Our target is a bacterial NADPH-dependent FMN reductase-like domain-containing protein. The site we are looking at is a patch of helices and adjoining loops, and the binder is a nanobody. Every structure and binding effect we discuss comes from computational prediction, and none has been measured.

Here is the target: MKRRYSMKLEKFLEEISPLISDKDTLAVNASPREAGNCRKMTALINKDIAGSSAVNLKDFDIKPCLGCLSCVAGHCLQKDDFGKLIKLIQDRRVLIIISPVFFTSIPAQLKALIDRCQVYWTNKLKPVRHCDGYFVLIGEQSKDYLDCASRPVKACFNTLGITHKGSYYILNNEIA

And here is the starting nanobody: EVQLVESGGGLVQAGGSLRLSCVASGITVSDYILAWYRQPPGNERDWVATIKEDKLYYADSVKGRFTVSRDNAKNTLYLQMNSLEPEDTATYYCWDLQYYIWGQGTLVTVSS

Co-folded model of the target and the binder:
Amino acid sequence: MKRRYSMKLEKFLEEISPLISDKDTLAVNASPREAGNCRKMTALINKDIAGSSAVNLKDFDIKPCLGCLSCVAGHCLQKDDFGKLIKLIQDRRVLIIISPVFFTSIPAQLKALIDRCQVYWTNKLKPVRHCDGYFVLIGEQSKDYLDCASRPVKACFNTLGITHKGSYYILNNEIA
Amino acid sequence: EVQLVESGGGLVQAGGSLRLSCVASGITVSDYILAWYRQPPGNERDWVATIKEDKLYYADSVKGRFTVSRDNAKNTLYLQMNSLEPEDTATYYCWDLQYYIWGQGTLVTVSS
Repeated sequence: MKRRYSMKLEKFLEEISPLISDKDTLAVNASPREAGNCRKMTALINKDIAGSSAVNLKDFDIKPCLGCLSCVAGHCLQKDDFGKLIKLIQDRRVLIIISPVFFTSIPAQLKALIDRCQVYWTNKLKPVRHCDGYFVLIGEQSKDYLDCASRPVKACFNTLGITHKGSYYILNNEIA
Repeated sequence: EVQLVESGGGLVQAGGSLRLSCVASGITVSDYILAWYRQPPGNERDWVATIKEDKLYYADSVKGRFTVSRDNAKNTLYLQMNSLEPEDTATYYCWDLQYYIWGQGTLVTVSS
């Protein structure tokens, strides 16, 4: 017998709205797709949040961590958009990451962002303060992917200094 | 609000020396990881040097010629540049790892 771990769209919106209303909220769409349910969810969240904004992770050039350990010297050698995204996040009181399920977990593009946080982990620094973090996973009913997909996101939140407040699983058919 | 303001750039002949300053506000220079970067004309920013607690790190291209220091009373980071070469021509930026904050930059031009 399969257990359902998903939440109805209406209940999700009712739950999340008072937690993020009248706060400076950033929504990050982690889907690499030009269209789809992650973009629709991002739009729903952005419409209902005063003082919020939304970005698509695909629009940032963020290369994967090279594993080179040069970050011991207090910087990353890679010249890309990682810092630009970190700056956007650190100015916010709420961060919501919206992600599709890719192979039981998160897409490679989101994992690349997460791995690039190594520079903060290695140097024992947290670039974000006073920010609550939420993770919204969108996928199919056949399996519960939320536990697997949320683990790297929670680790990223902790590394950045973001307080994880909730993770939610919404089915594609709730949005379409 | 964290701010970093660079100064001390200018025109200098090859072989000369120049000292750049970065005045910080909103952070304490002794408690943070701070770095110098430079952006040569038409190129991307390159890392130059970092001060991390009591440790100093330098790019190979500047080792032995450049020295990072700080003055905690003035909340200021310095870059002493000696034996300057035309290839050192760039806009020099102060940078903070924790908040990913850049200064506005100060231009250094090294003439041959």

Residues are numbered sequentially along each chain, without any antibody convention. At the start, the binder's framework meets target Ala73, His75 and Lys79, its CDR2 reaches Val72, Ala73 and Asn123, and its CDR1 rests on Asn123 and Leu125. Its CDR3 touches target Gly74, Gly83 and parts of the stretch from Val119 to Lys126. Each candidate is built from the best design so far, the incumbent, and judged against it.

## Candidate 1: L97W

We begin in CDR3 with L97W, which is expected to hurt badly. Binder Leu97 nestles among target Gly74, Val119, Tyr120, Asn123 and Leu125, and its backbone hydrogen-bonds to Tyr120. With tryptophan there, the nanobody can no longer be placed reliably. The indole may be too large for a space that suits leucine.

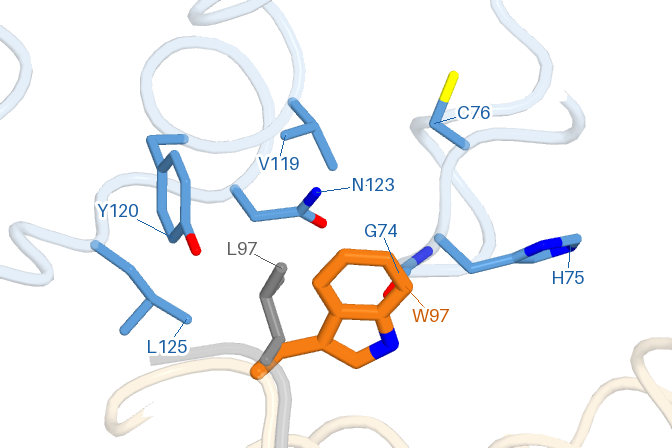
L97W is overlaid on the earlier pose near target Gly74, Tyr120 and Leu125, with the old side chain gray, the new one orange and the target blue. These views use one predicted model apiece and draw its polar contacts as dashes; the text goes by what most predictions agree on, which may be fewer bonds.

## Candidate 2: L97D

At the same position, L97D comes out far behind in the prediction. No dependable binding arrangement replaces leucine's contacts. Aspartate is small, so bulk cannot be the trouble here; more likely, it is costly to bury a charge beside target Val119 and Leu125. Leucine stays.

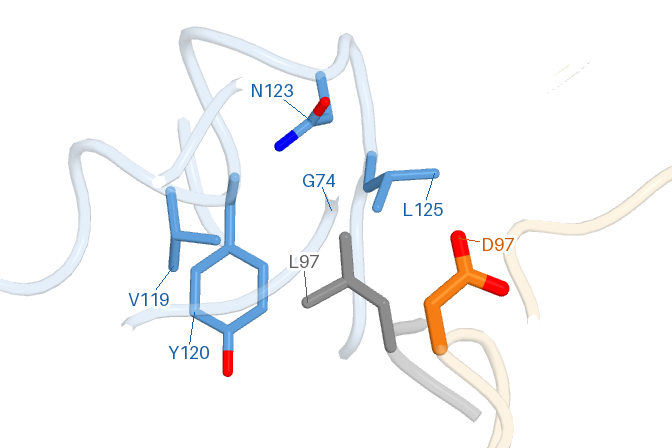
L97D is shown among target Gly74, Val119, Tyr120, Asn123 and Leu125.

## Candidate 3: K52R, Y57D, L97I, Y99F

Now K52R and Y57D in CDR2 join L97I and Y99F in CDR3, and the set is expected to hurt greatly. In the incumbent, binder Lys52 hydrogen-bonds to target Asn123 and the Val72 backbone, binder Tyr57 lies against target Ala73, and binder Tyr99 only grazes the surface. The candidate has no reliable placement. Isoleucine branches closer to the backbone than leucine and could fit poorly, but we cannot separate that from the other substitutions.

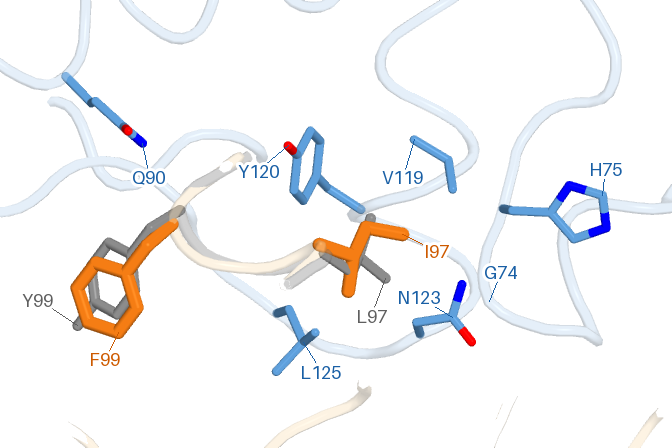
L97I and Y99F are laid onto the earlier pose beside target Gln90, Val119, Tyr120 and Leu125.

## Candidate 4: Y32F, Y57I, L97Q, Y100N

Combining Y32F, Y57I, L97Q and Y100N leaves the design far behind in the prediction, with its position on the target uncertain. Binder Tyr32, in CDR1, has no steady contact to lose, while binder Tyr100 rests on target Gly83. Polar amides at 97 and 100 plausibly sacrifice nonpolar packing, though no single substitution can be blamed. The starting design is still the incumbent.

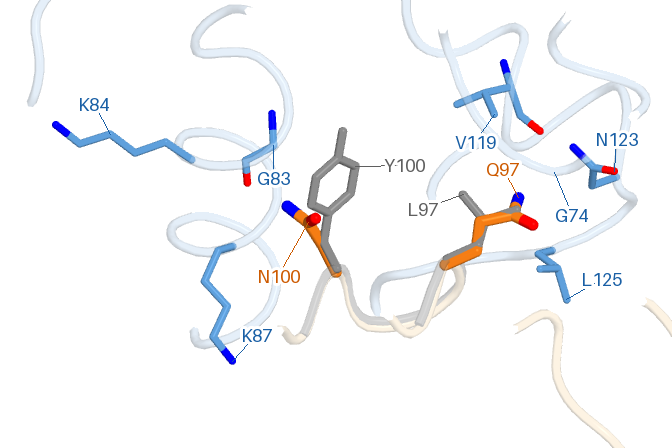
L97Q and Y100N are superimposed on the earlier pose near target Gly74, Gly83, Lys87 and Val119.

## Candidate 5: Y100W

Next is Y100W in CDR3, which is expected to help. Where tyrosine meets only target Gly83, tryptophan also reaches Phe82, Lys87 and Tyr120. Elsewhere, binder Ile33 gains contact with target Gly74. A glycine leaves an opening on a helix surface, and the broader ring probably covers that opening and its rim more fully. We carry Trp100 forward.

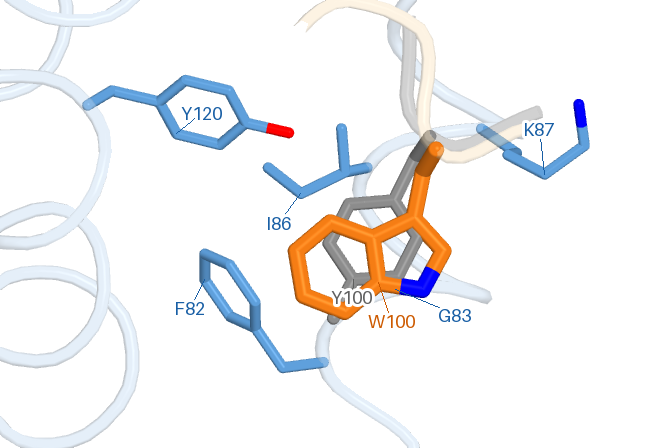
Y100W is shown with target Phe82, Gly83, Ile86, Lys87 and Tyr120.

## Candidate 6: Y99W

Next door, Y99W comes out ahead in the prediction. In the current incumbent, binder Tyr99 leans on target Gln90 and hydrogen-bonds to it through the binder backbone. Tryptophan keeps that, extends to target Pro127 and Arg129, and adds a bond from its backbone to target Lys87. Proline and arginine both offer good surfaces for an aromatic ring, which may explain the gain. Trp99 joins the incumbent.

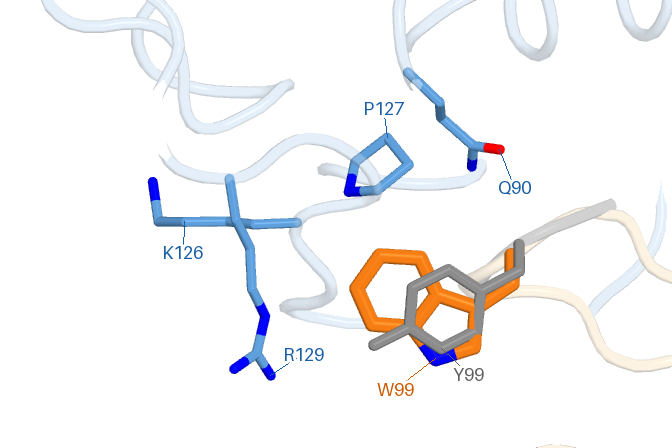
Y99W appears beside target Gln90, Lys126, Pro127 and Arg129.

## Candidate 7: Y57F

In CDR2, Y57F comes out about level in the prediction. Either ring sits against target Ala73, suggesting that the tyrosine hydroxyl contributes little. The incumbent keeps Tyr57.

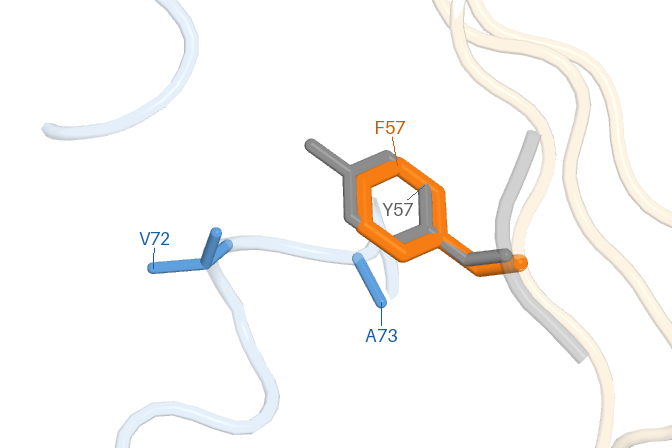
Y57F is shown next to target Val72 and Ala73.

## Candidate 8: K52V, Y57F, L97F, W99N

Together, K52V, Y57F, L97F and W99N are expected to hurt severely. No trustworthy complex emerges, so we reason from the old contacts. Valine cannot make lysine's side-chain hydrogen bonds, phenylalanine may crowd the leucine site, and asparagine lacks the ring that reaches target Pro127 and Arg129. Since Y57F alone changes little, suspicion falls on those other substitutions.

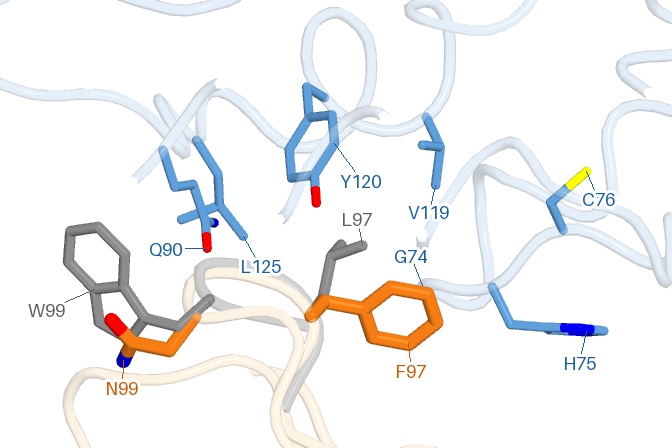
L97F and W99N are overlaid on the earlier pose with target Gly74, Gln90, Tyr120 and Leu125.

## Candidate 9: I33F, Y57I, L97M, W100F

With I33F, Y57I, L97M and W100F, the prediction puts the candidate far behind. Binder Ile33, in CDR1, had been touching target Asn123 and Leu125, as had Leu97, and now the whole docking is uncertain. Every new side chain is hydrophobic, which suggests that shape matters as well as greasiness. We cannot tell which substitution does the damage.

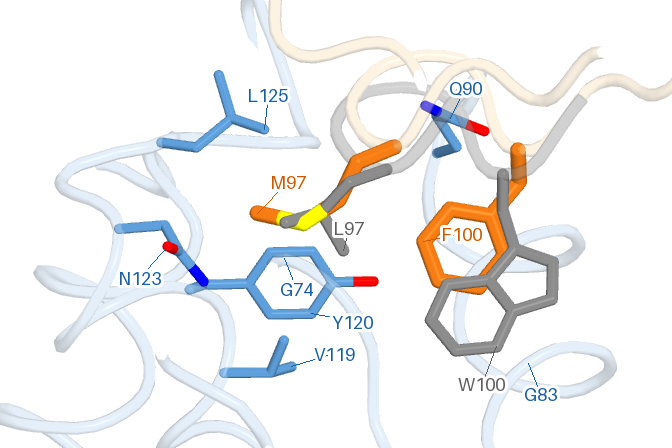
L97M and W100F are shown near target Gly74, Gly83, Val119 and Tyr120.

## Candidate 10: W99Q

On its own, W99Q is expected to hurt a great deal. Glutamine replaces the ring lying on target Gln90, Pro127 and Arg129, and the nanobody no longer settles convincingly. The hydrogen bonds here use the binder backbone, which glutamine also has, so the likelier loss is the aromatic surface that tyrosine supplies and tryptophan enlarges.

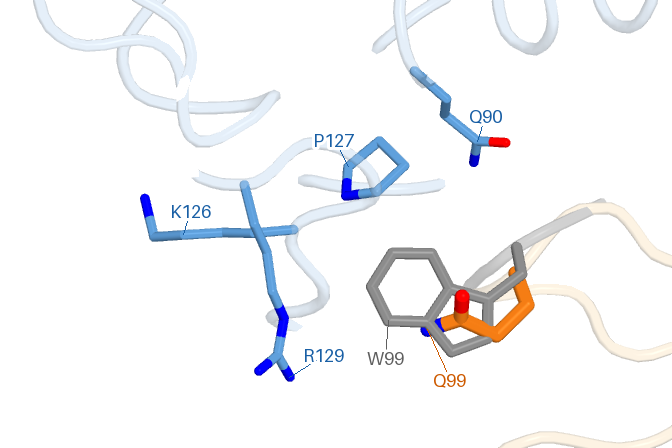
W99Q is laid onto the earlier pose beside target Gln90, Lys126, Pro127 and Arg129.

## Candidate 11: I33V, E53G, Q98K, I101Q

This candidate carries I33V, E53G, Q98K and I101Q, and it comes out ahead in the prediction. Binder Val33 keeps target Leu125 and trades Asn123 for Gly74. Position 53, in CDR2, has no steady contact before or after.

In CDR3, Lys98 gives up glutamine's hydrogen bonds with target Gln90 and the Lys126 backbone, and lies along Leu125 and Lys126. Binder Gln101 hydrogen-bonds to target Lys87, which isoleucine only brushed. That polar partnership may help, but the credit belongs to the group, and all four substitutions go forward.

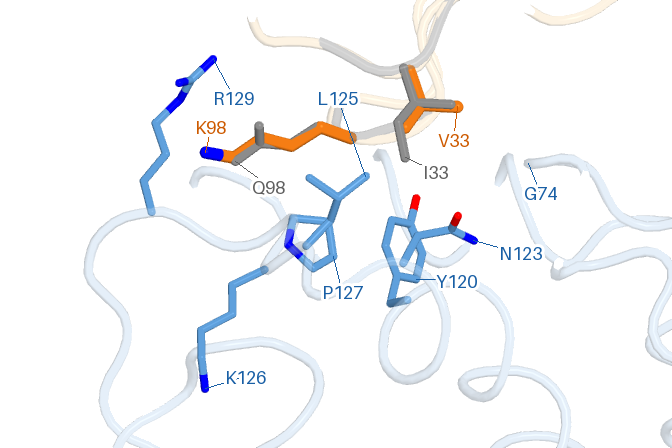
Q98K and I33V appear with target Gly74, Asn123, Leu125 and Lys126.

## Candidate 12: V33P, Y57W, L97F, K98R

The combination of V33P, Y57W, L97F and K98R is expected to hurt sharply. Binder positions 33, 97 and 98 all touch target Leu125 in the incumbent, and the candidate yields no reliable geometry to compare. Proline might distort CDR1, or the larger side chains might crowd the interface, but these remain guesses.

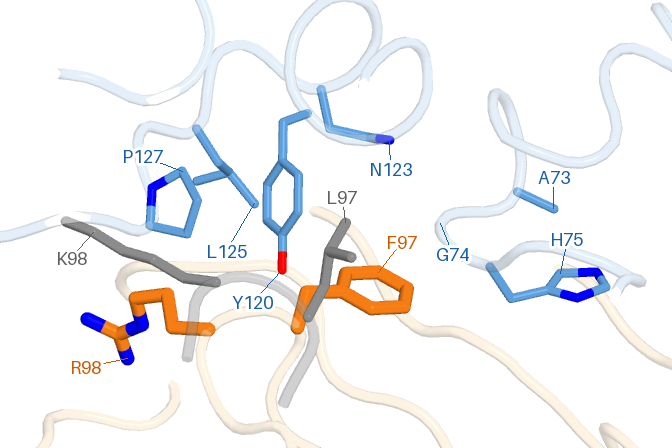
L97F and K98R are superimposed on the earlier pose near target Gly74, Tyr120, Leu125 and Pro127.

## Candidate 13: W95N

At the base of CDR3, W95N falls far behind in the prediction. Binder Trp95 rests against target His75, and with asparagine the binding mode becomes uncertain. That modest contact hardly explains so large an effect. Perhaps the tryptophan also supports the shape of CDR3.

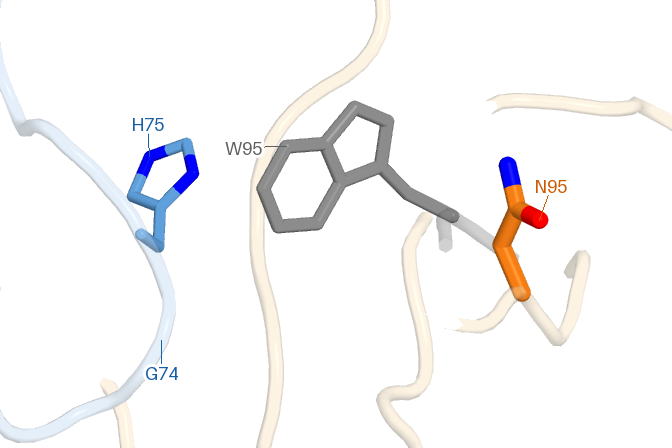
W95N is shown beside target Gly74 and His75.

## Candidate 14: K98L

Further along CDR3, K98L is expected to hurt. Leucine leaves target Leu125 and Lys126 for Pro127, and its backbone hydrogen-bonds to target Gln90. Meanwhile, binder Trp99 loses its own backbone bond to Gln90 and its packing against Pro127 and Arg129. The new contacts seem to come at the neighbor's expense, and Lys98 stays.

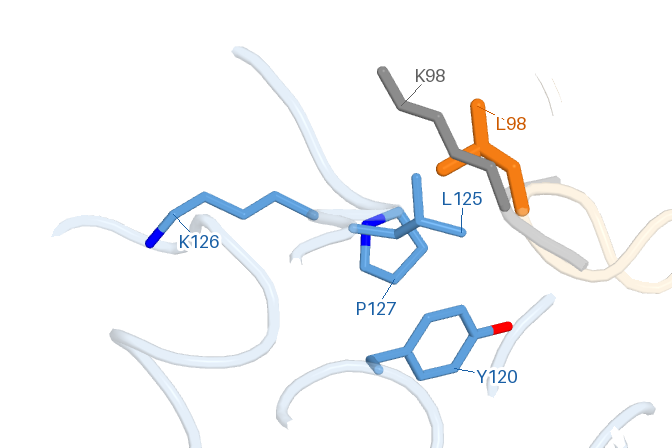
K98L appears among target Tyr120, Leu125, Lys126 and Pro127.

## Candidate 15: Y32R

In CDR1, Y32R is expected to make little difference. Neither side chain holds a steady contact with the target, which probably explains why even an added charge is tolerated. The incumbent is unchanged.

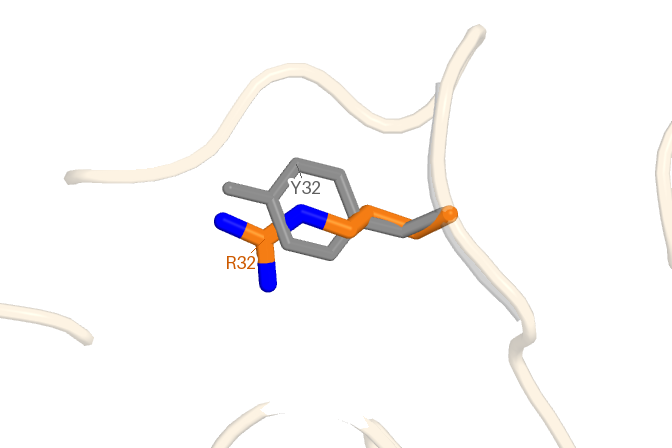
Y32R is shown with no target residue close enough to draw.

## What the predictions favor

The best design overall is candidate 11, which comes out far ahead of the start in the prediction and has a confidently modelled interface. It carries I33V, E53G, Q98K, Y99W, Y100W and I101Q.

Here is its sequence: EVQLVESGGGLVQAGGSLRLSCVASGITVSDYVLAWYRQPPGNERDWVATIKGDKLYYADSVKGRFTVSRDNAKNTLYLQMNSLEPEDTATYYCWDLKWWQWGQGTLVTVSS

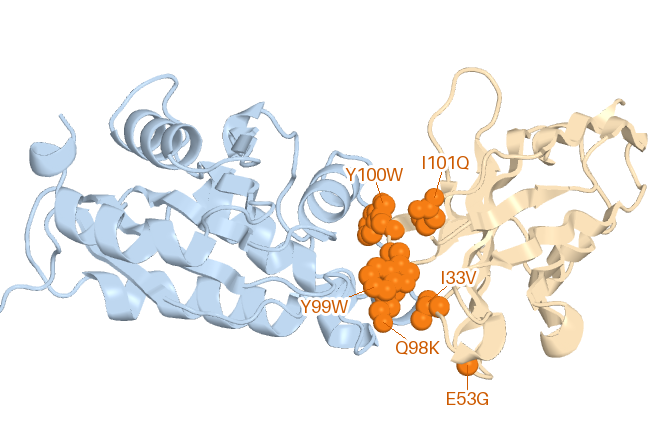
The final complex shows the target in pale blue and the binder in pale orange, with side chains that differ from the start as orange spheres.

So what does this target want? The predictions favor a CDR3 with leucine at 97, a medium-sized nonpolar side chain among target Val119, Tyr120 and Leu125. They favor tryptophan at 100 over target Gly83, at 99 against Pro127 and Arg129, and at 95 beside His75. Lysine is preferred to leucine at 98, while binder Val33 and Gln101 have support only as part of a group.

Around that core, binder Asp46 forms a salt bridge with target Lys79, binder Trp47, Thr50 and Tyr57 gather at target Ala73, and binder Lys52 hydrogen-bonds to target Val72 and Asn123. These contacts persist from the start, though only position 57 is tested alone, and there phenylalanine serves about as well.

The predictions argue against a bulky ring or a negative charge at 97, against swapping the rings at 95 or 99 for polar amides, and against gaining a contact by displacing a well-placed neighbor.